On Colicin-D from Serratia rubidaea, the surface covered by this nanobody brought together a stretch of beta strand, the end of a helix and the adjoining loops. It offered a mix of hydrophobic side chains, polar groups and exposed backbone.

The target sequence: MSNERNGGDQPGNELGWYAYPGDSQNAERELGKRLDKKFKHAAEFGIADTQKNHAALIKFRDAVTAHLTDRDTIKWGTYLPIKDSTVFFNTKTKNVVVLSGDNHFVSGWRLQEGTQQYKKCIEQGILG

The starting nanobody: EVQLVESGGGLVQAGGSLRLSCVASGIISSNRRVAWYRQPPGNERDWVATIYDDGTLYADSVKGRFTVSRDNAKNTLYLQMNSLEPEDTATYYCWDKNSNIWGQGTLVTVSS

A model of the two together, with the target as the first chain:
């Protein structure tokens, strides 16, 4: 399995959107921490679980992965707080997932139509 | 340094079609975020569509009728407008996000 993201990279035995060459255990642990911190957004990705536990975090990880691989998800802009980040916007759900320049999960949420955040993101590719 | 020139505007009957061009000159950045906006007479500028990398998003009012395309060899962005309605009457502008430069606009008038 390639350990670097390069356009055509395939997921390993966990998630295919982290950038730690040769260290999938460390990358999975760091992803888990980030998902844990952002679990408040899990419901927006269809996760009904109200208690944050390992099973719920797995569901959230899988939902983020499904978002990133969905045919309606496009690379659409940059997240201002994180230099060289990429916004992955789904045109059907209106969810975004943000990856850092090293392809680490930063966050994800549903953009609220009618807000300035939504308008700037859609019109100009600027999220923040 | 970047300059944008729109062309292709004119008078067209409702139901007709028109293709606008936006030609860029100067230093062309990596063809990232370029957009079409329009300003109806006496109104504020409205967003029409944005092309970014491989994706394009459209305002709901034009989705299905307008198509953005790009010819990188000519440094030109196109707006194909089909099924035109009188409400599409406006001056159309292209905008380059990287340089924050606007073109001077091209007028489209759709008669009923």
């Amino acid at each position: 399995m390639s350990n670097e993201r390069n356009g055509g990279d395939q997921p390993g035995n966990e998630l295919g959107w982290y950038a730690y060459p040769g260290d999938s255990q460390n990358a999975e642990r760091e992803l888990g921490k980030r998902l844990d911190k952002k679990f408040k957004h899990a419901a927006e990705f269809g996760i009904a679980d109200t208690q944050k536990n390992h099973a719920a975090l797995i569901k959230f990880r899988d939902a983020v992965t499904a978002h990133l691989t969905d045919r309606d998800t496009i690379k659409w802009g940059t997240y201002l707080p994180i230099k060289d980040s990429t916004v992955f916007f789904n045109t059907k759900t209106k969810n975004v997932v943000v990856l850092s320049g090293d392809n680490h999960f930063v966050s994800g949420w549903r953009l609220q139509e009618g807000t300035q955040q939504y308008k700037k993101c859609i019109e100009q590719g600027i999220l923040g | 340094e970047v300059q944008l020139v729109e062309s292709g505007g004119g008078l067209v009957q409702a139901g007709g079609s028109l293709r606008l061009s936006c030609v860029a000159s100067g230093i062309i950045s990596s063809n990232r975020r370029v957009a079409w906006y329009r300003q109806p007479p006496g109104n504020e500028r409205d967003w029409v569509a944005t092309i970014y990398d491989d994706g394009t998003l459209y305002a709901d009012s034009v989705k299905g009728r307008f198509t953005v395309s790009r010819d990188n060899a000519k440094n030109t962005l196109y707006l194909q407008m089909n099924s035109l309605e009188p409400e599409d009457t406006a001056t159309y502008y292209c905008w380059d996000k990287n340089s924050n430069i606007w073109g001077q606009g091209t007028l489209v008038t759709v008669s009923s």

Residues are numbered sequentially along each chain, not by an antibody scheme. Every structure here, and every verdict on whether binding rose, fell or held, was computed rather than measured.

At the start, the binder's CDR2 residues Thr50, Tyr52 and Leu57 gathered around the target's Trp76, on the strand. Framework residues Tyr37 and Trp47, with Trp95 of CDR3, met the target's helix at Ile122, Glu123 and Gln124. Each new design was built on the best one so far, called the parent.

The first mutation was Tyr52Leu, replacing a CDR2 ring that lay against the target's Lys75, Trp76 and Gly77. Predicted engagement with the target faded sharply, and the parent stayed. No reliable bound arrangement emerged. Leucine may have fitted poorly where the flat ring had rested along the strand.

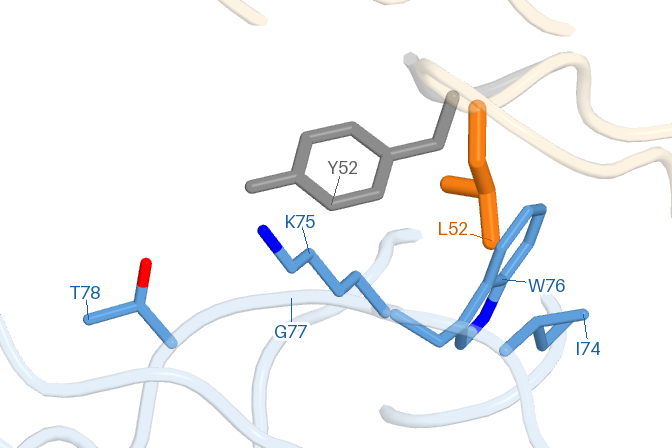
Tyr52Leu overlaid on the parent's pose, with the old side chain in gray, the new one in orange and target residues Ile74 to Thr78 in blue. Throughout, dashed lines are the polar contacts of just the one model drawn; the discussion ignores those that don't recur across predictions.

In CDR3, Lys97Arg changed a lysine that leaned on the target's Ile126. Judged against the parent, the modelled hold was neither firmer nor looser, and the mutation was set aside. Arginine touched the same isoleucine, so one long, positive side chain apparently stood in for the other.

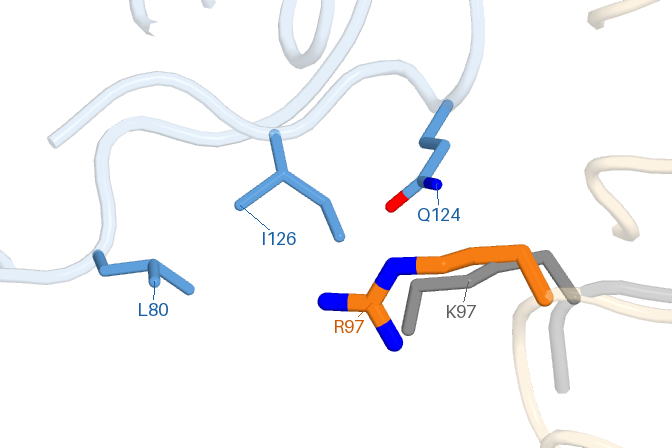
Lys97Arg beside the target's Leu80, Gln124 and Ile126.

Thr50Leu altered a CDR2 residue that nestled against the target's Trp76 and Glu123 and hydrogen-bonded to the Glu123 backbone. Introducing it brought a steep decline in predicted binding, so threonine stayed. The binder could not be placed with confidence. Leucine is larger and has no hydroxyl, so it probably crowded the site while giving up the bond.

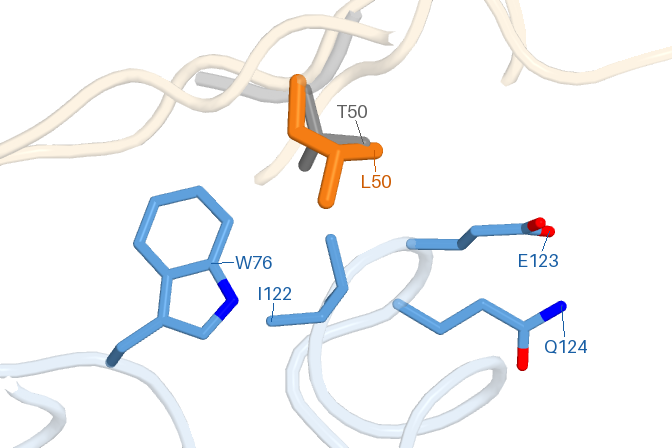
Thr50Leu overlaid on the parent's pose, with the target's Trp76 and Ile122 to Gln124.

Tyr52Asn put a small amide in place of the ring covering the target's Lys75, Trp76 and Gly77. In the prediction, this one honestly looked like a wash, and it was not kept. Asparagine touched only Trp76, which suggested that the ring's wider coverage was not always necessary.

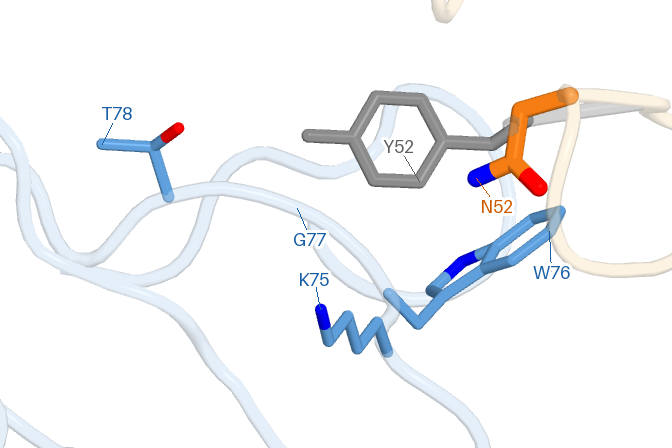
Tyr52Asn next to target residues Lys75 to Thr78.

Next door in CDR2, Asp53Gln changed a residue with no lasting target contact. The design was computed to bind on a par with the parent, which remained in place. Glutamine reached the target's Lys75 and hydrogen-bonded to the Gly77 backbone, while the binder's Arg33 gained a bond to the backbone of target Gln124. The new bonds may only have repaid the cost of taking polar groups out of water.

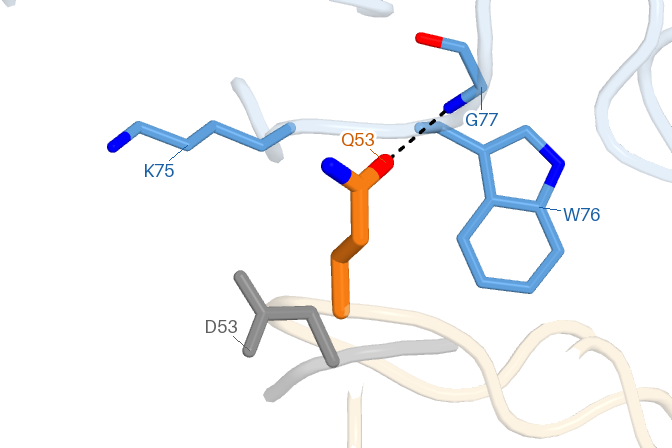
Asp53Gln with the target's Lys75, Trp76 and Gly77.

Over in CDR1, Arg33Gln replaced an arginine that only grazed the target's Thr78 and Gly125. Predicted engagement intensified, and this design became the parent. Glutamine merely brushed the target's Trp76, Gly77, Gln124 and Gly125, but the binder shifted. Its Tyr37 gained a hydrogen bond to target Gln124, and its Lys97 gained one to the backbone of target Gly125. Removing a bulky, charged side chain plausibly let other residues settle more favorably.

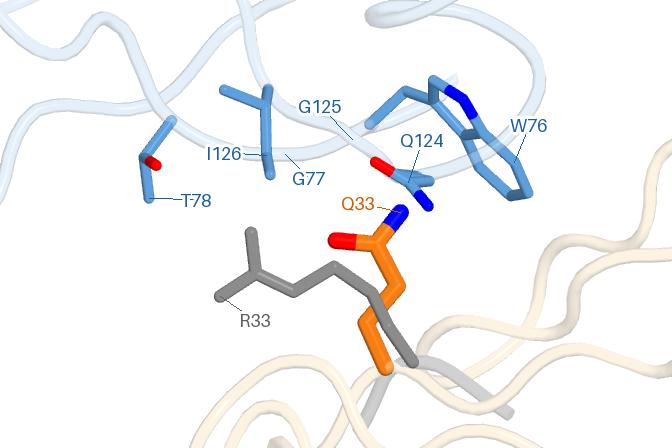
Arg33Gln among target residues Trp76 to Thr78 and Gln124 to Ile126.

The next design combined Gly55Asn in CDR2 with Lys97Arg. The glycine had scarcely reached the target's Trp76, while the lysine now hydrogen-bonded to target Thr78 and the Gly125 backbone. Compared with the parent, the modelled hold was firmer, and both mutations were carried forward. The binder shifted again, with Asn55 resting on the target's Ile74 and Trp76. Arg97 kept the lysine's bonds and added one to the backbone of target Gln124, as its branched, donor-rich tip allows. Either mutation or both could have helped, since the earlier neutral result for Lys97Arg came from a different parent.

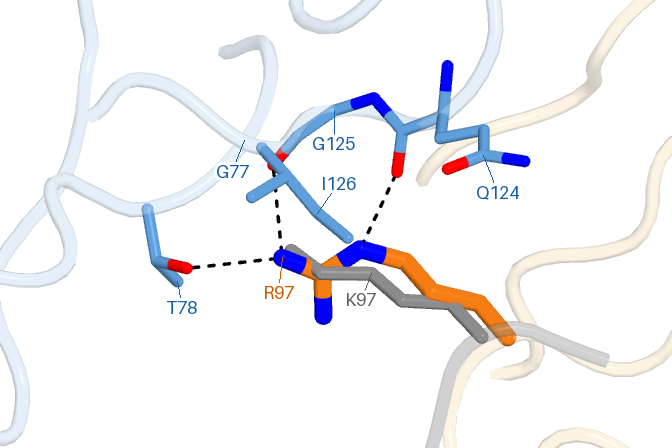
Lys97Arg with the target's Gly77, Thr78 and Gln124 to Ile126.

Tyr52Ile swapped the ring on the target's Lys75, Trp76 and Gly77 for a branched aliphatic group. The result was a large drop in predicted binding, and the mutation was discarded. There was no dependable model of the complex. As with leucine, hydrophobicity alone seemed insufficient to replace tyrosine.

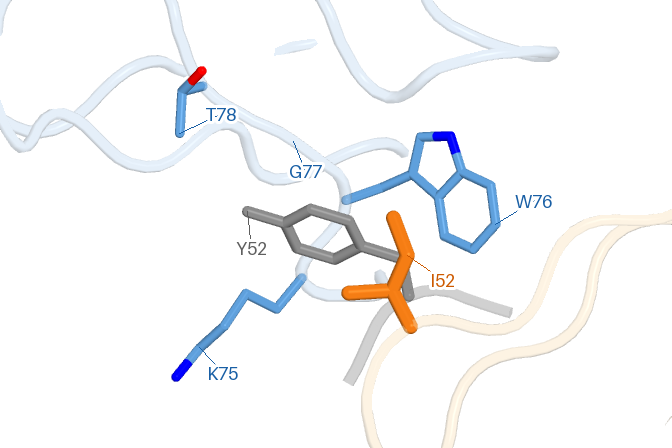
Tyr52Ile overlaid on the parent's pose, beside target residues Lys75 to Thr78.

Tyr52Lys replaced the same strand-covering ring with a flexible, positive side chain. The prediction looked like a long step backward, so tyrosine stayed. Lysine touched only the target's Trp76. The binder's Thr50 lost its packing against target Glu123, although its Gln33 gained a hydrogen bond to the backbone of target Gln124. Asparagine had got by with equally narrow contact, so the trouble may have been the charge near the target's Lys75 or the disturbed threonine.

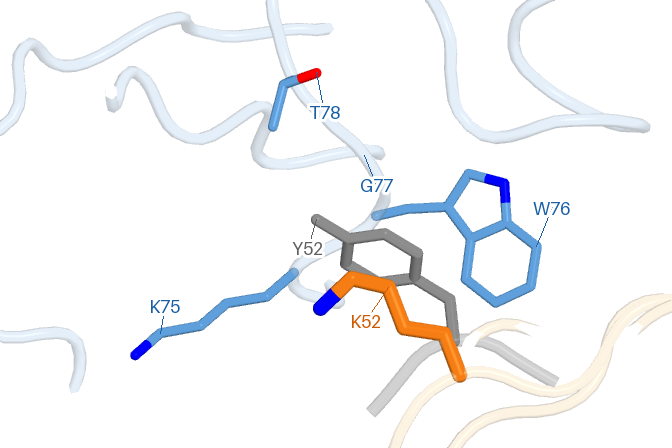
Tyr52Lys alongside target residues Lys75 to Thr78.

Leu57Thr shortened a CDR2 side chain seated among the target's Ile74, Trp76, Phe89 and Ile122. This binder was computed to be far looser than the parent and was dropped. Threonine still touched Trp76 and Ile122 and hydrogen-bonded to the latter's backbone, but it no longer reached Ile74 or Phe89. The binder moved, and its Tyr37 lost the bond to target Glu123. A new polar contact was apparently poor compensation for leaving a hydrophobic patch underfilled.

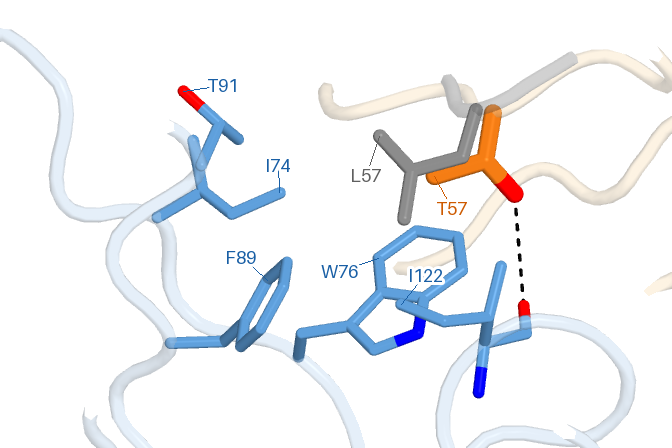
Leu57Thr with the target's Ile74, Trp76, Phe89, Thr91 and Ile122.

Gln33Leu revisited CDR1, where the glutamine had no consistent target contact in this parent. Predicted engagement remained steady, and glutamine was retained. Leucine settled against the target's Gln124, while the binder's Arg97 lost its hydrogen bond to target Thr78. The gain and the loss may have cancelled.

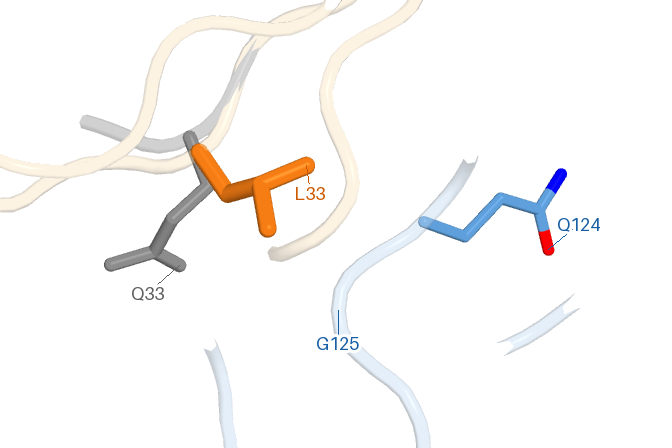
Gln33Leu near the target's Gln124 and Gly125, with the parent overlaid on the new pose.

Thr50Phe placed an aromatic ring where threonine touched the target's Trp76 and Glu123 and bonded to the latter's backbone. Next to the parent, the modelled hold was much looser, and the mutation was rejected. No trustworthy pose was found. Like leucine, phenylalanine probably brought too much bulk to a spot suited to a small hydrogen-bonding group.

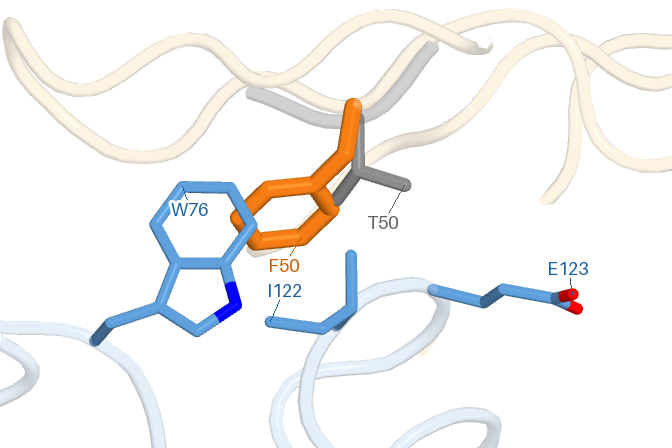
Thr50Phe overlaid on the parent's pose, with the target's Trp76, Ile122 and Glu123.

Leu57Asn and Trp95Glu came together. The leucine had contacted the target's Ile74, Trp76, Phe89 and Ile122, and the CDR3 tryptophan had lain against target Gln124. Introducing the pair caused a severe decline in predicted binding, and neither was kept. The complex could not be modelled reliably. Both mutations traded nonpolar packing surface for polar groups, a likely cost, though their separate shares could not be told apart.

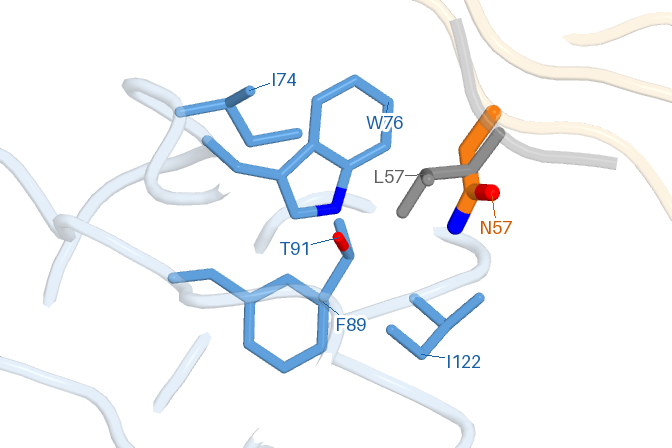
Leu57Asn with the target's Ile74, Trp76, Phe89, Thr91 and Ile122.

Tyr52Asn then returned on the current parent, whose ring still covered the target's Lys75, Trp76 and Gly77. Frankly, the prediction looked like a draw, and the parent stood. Asparagine touched Trp76 and hydrogen-bonded to the Lys75 backbone, while its own backbone bonded to the target's Asn6. The binder's Ile51 also met Asn6, its Asn55 bonded to target Asn3, and its Tyr37 pressed against target Glu123, but its Leu57 lost touch with target Phe89. The added contacts perhaps offset the lost packing.

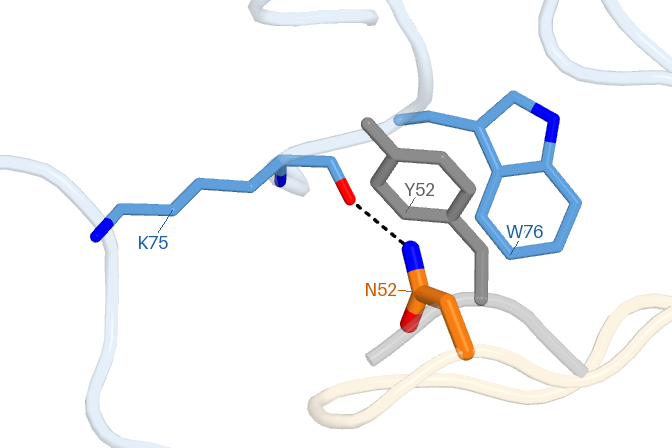
Tyr52Asn beside the target's Lys75 and Trp76, with the parent overlaid on the new pose.

Another design paired Gln33Leu with Tyr52Ile, changing both the glutamine without a steady contact and the ring on the target's Lys75 to Gly77. It was computed to bind about as well as the parent and was not adopted. Leu33 rested on target Gln124, and Ile52 on target Trp76. Because Tyr52Ile alone had fared so badly on this same parent, Leu33 appeared to compensate, possibly by giving the binder another foothold.

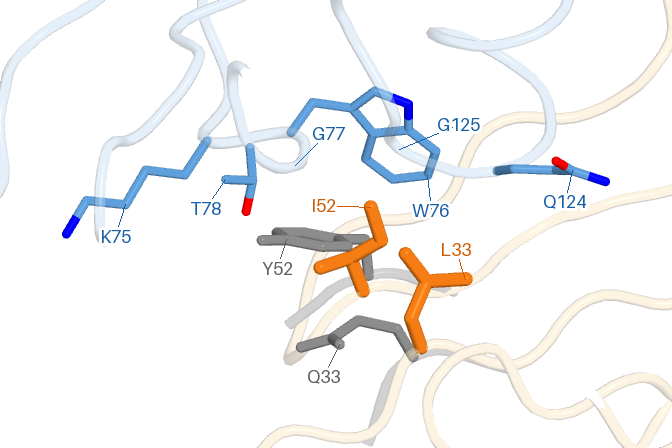
Tyr52Ile and Gln33Leu with target residues Lys75 to Thr78, Gln124 and Gly125.

Ile28Thr put a smaller, more polar side chain at a CDR1 position with no regular target contact. Predicted engagement strengthened, and the design became the parent. Threonine made no steady contact either, though the binder's Tyr37 gained packing against target Glu123. The contacts did not really explain the improvement, and any effect was presumably indirect.

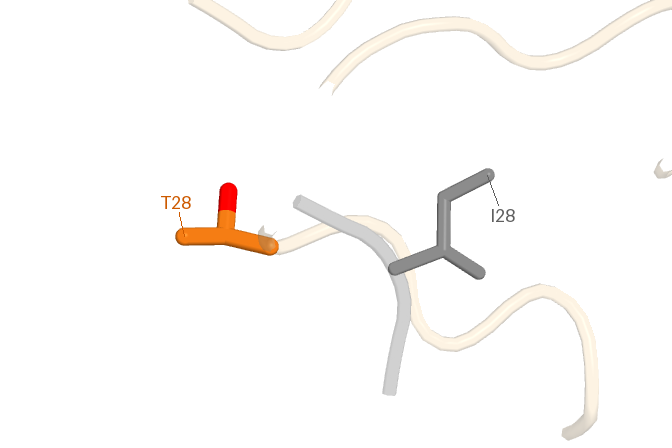
Ile28Thr, with the parent overlaid on the new pose and no target residue near enough to draw.

Tyr52Val shrank a ring that now lay on the target's Trp76, Gly77 and Gly125. Set against the parent, the modelled hold was far weaker, and tyrosine was kept. No convincing bound pose appeared. Valine, like leucine and isoleucine as lone mutations, may have suffered from offering neither a flat ring nor asparagine's hydrogen bonding.

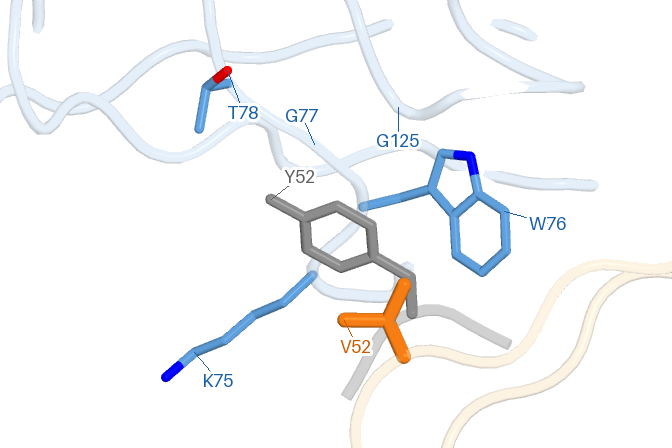
Tyr52Val overlaid on the parent's pose, with target residues Lys75 to Thr78 and Gly125.

The best design overall carried Ile28Thr, Arg33Gln, Gly55Asn and Lys97Arg. It was predicted to bind far better than the starting nanobody, and its interface was modelled with confidence.

Its sequence: EVQLVESGGGLVQAGGSLRLSCVASGITSSNRQVAWYRQPPGNERDWVATIYDDNTLYADSVKGRFTVSRDNAKNTLYLQMNSLEPEDTATYYCWDRNSNIWGQGTLVTVSS

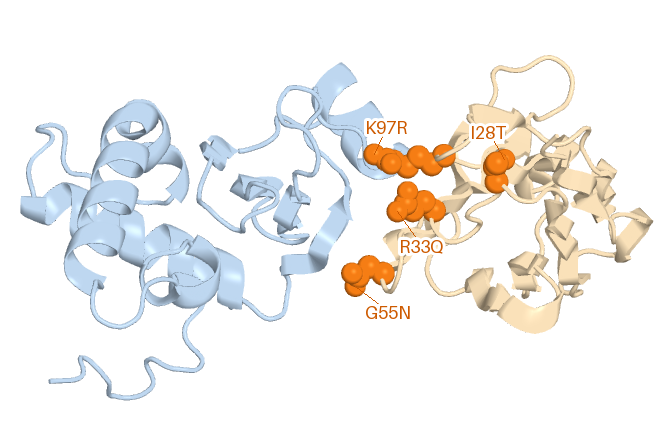
The whole final complex, with the target in pale blue, the binder in pale orange and the side chains that differ from the start as orange spheres.

Against this target, the predictions favored a binder that surrounded Trp76 while also holding the helix end and its following loop. In CDR2, that meant a small, hydrogen-bonding threonine at position 50 against the backbone of target Glu123, and a hydrophobic leucine at 57 spanning the target's Ile74, Trp76, Phe89 and Ile122. Nothing tried at binder position 52 beat tyrosine, though asparagine matched it. Asn55 and Arg97 were favored as a pair, the first lying on the target's strand and bonding to its Lys75 backbone, the second bonding to its Thr78 and the backbone of its Gln124 and Gly125. The binder's aromatic Tyr37, Trp47 and Trp95 held the helix, although none was mutated alone.

Away from that core, the predictions preferred an uncharged glutamine or leucine at binder position 33 and threonine over isoleucine at 28. They argued against bulky hydrophobic residues at 50, small polar ones at 57, and lysine or an unaided aliphatic residue at 52, and against trading the core's close fit for an extra hydrogen bond.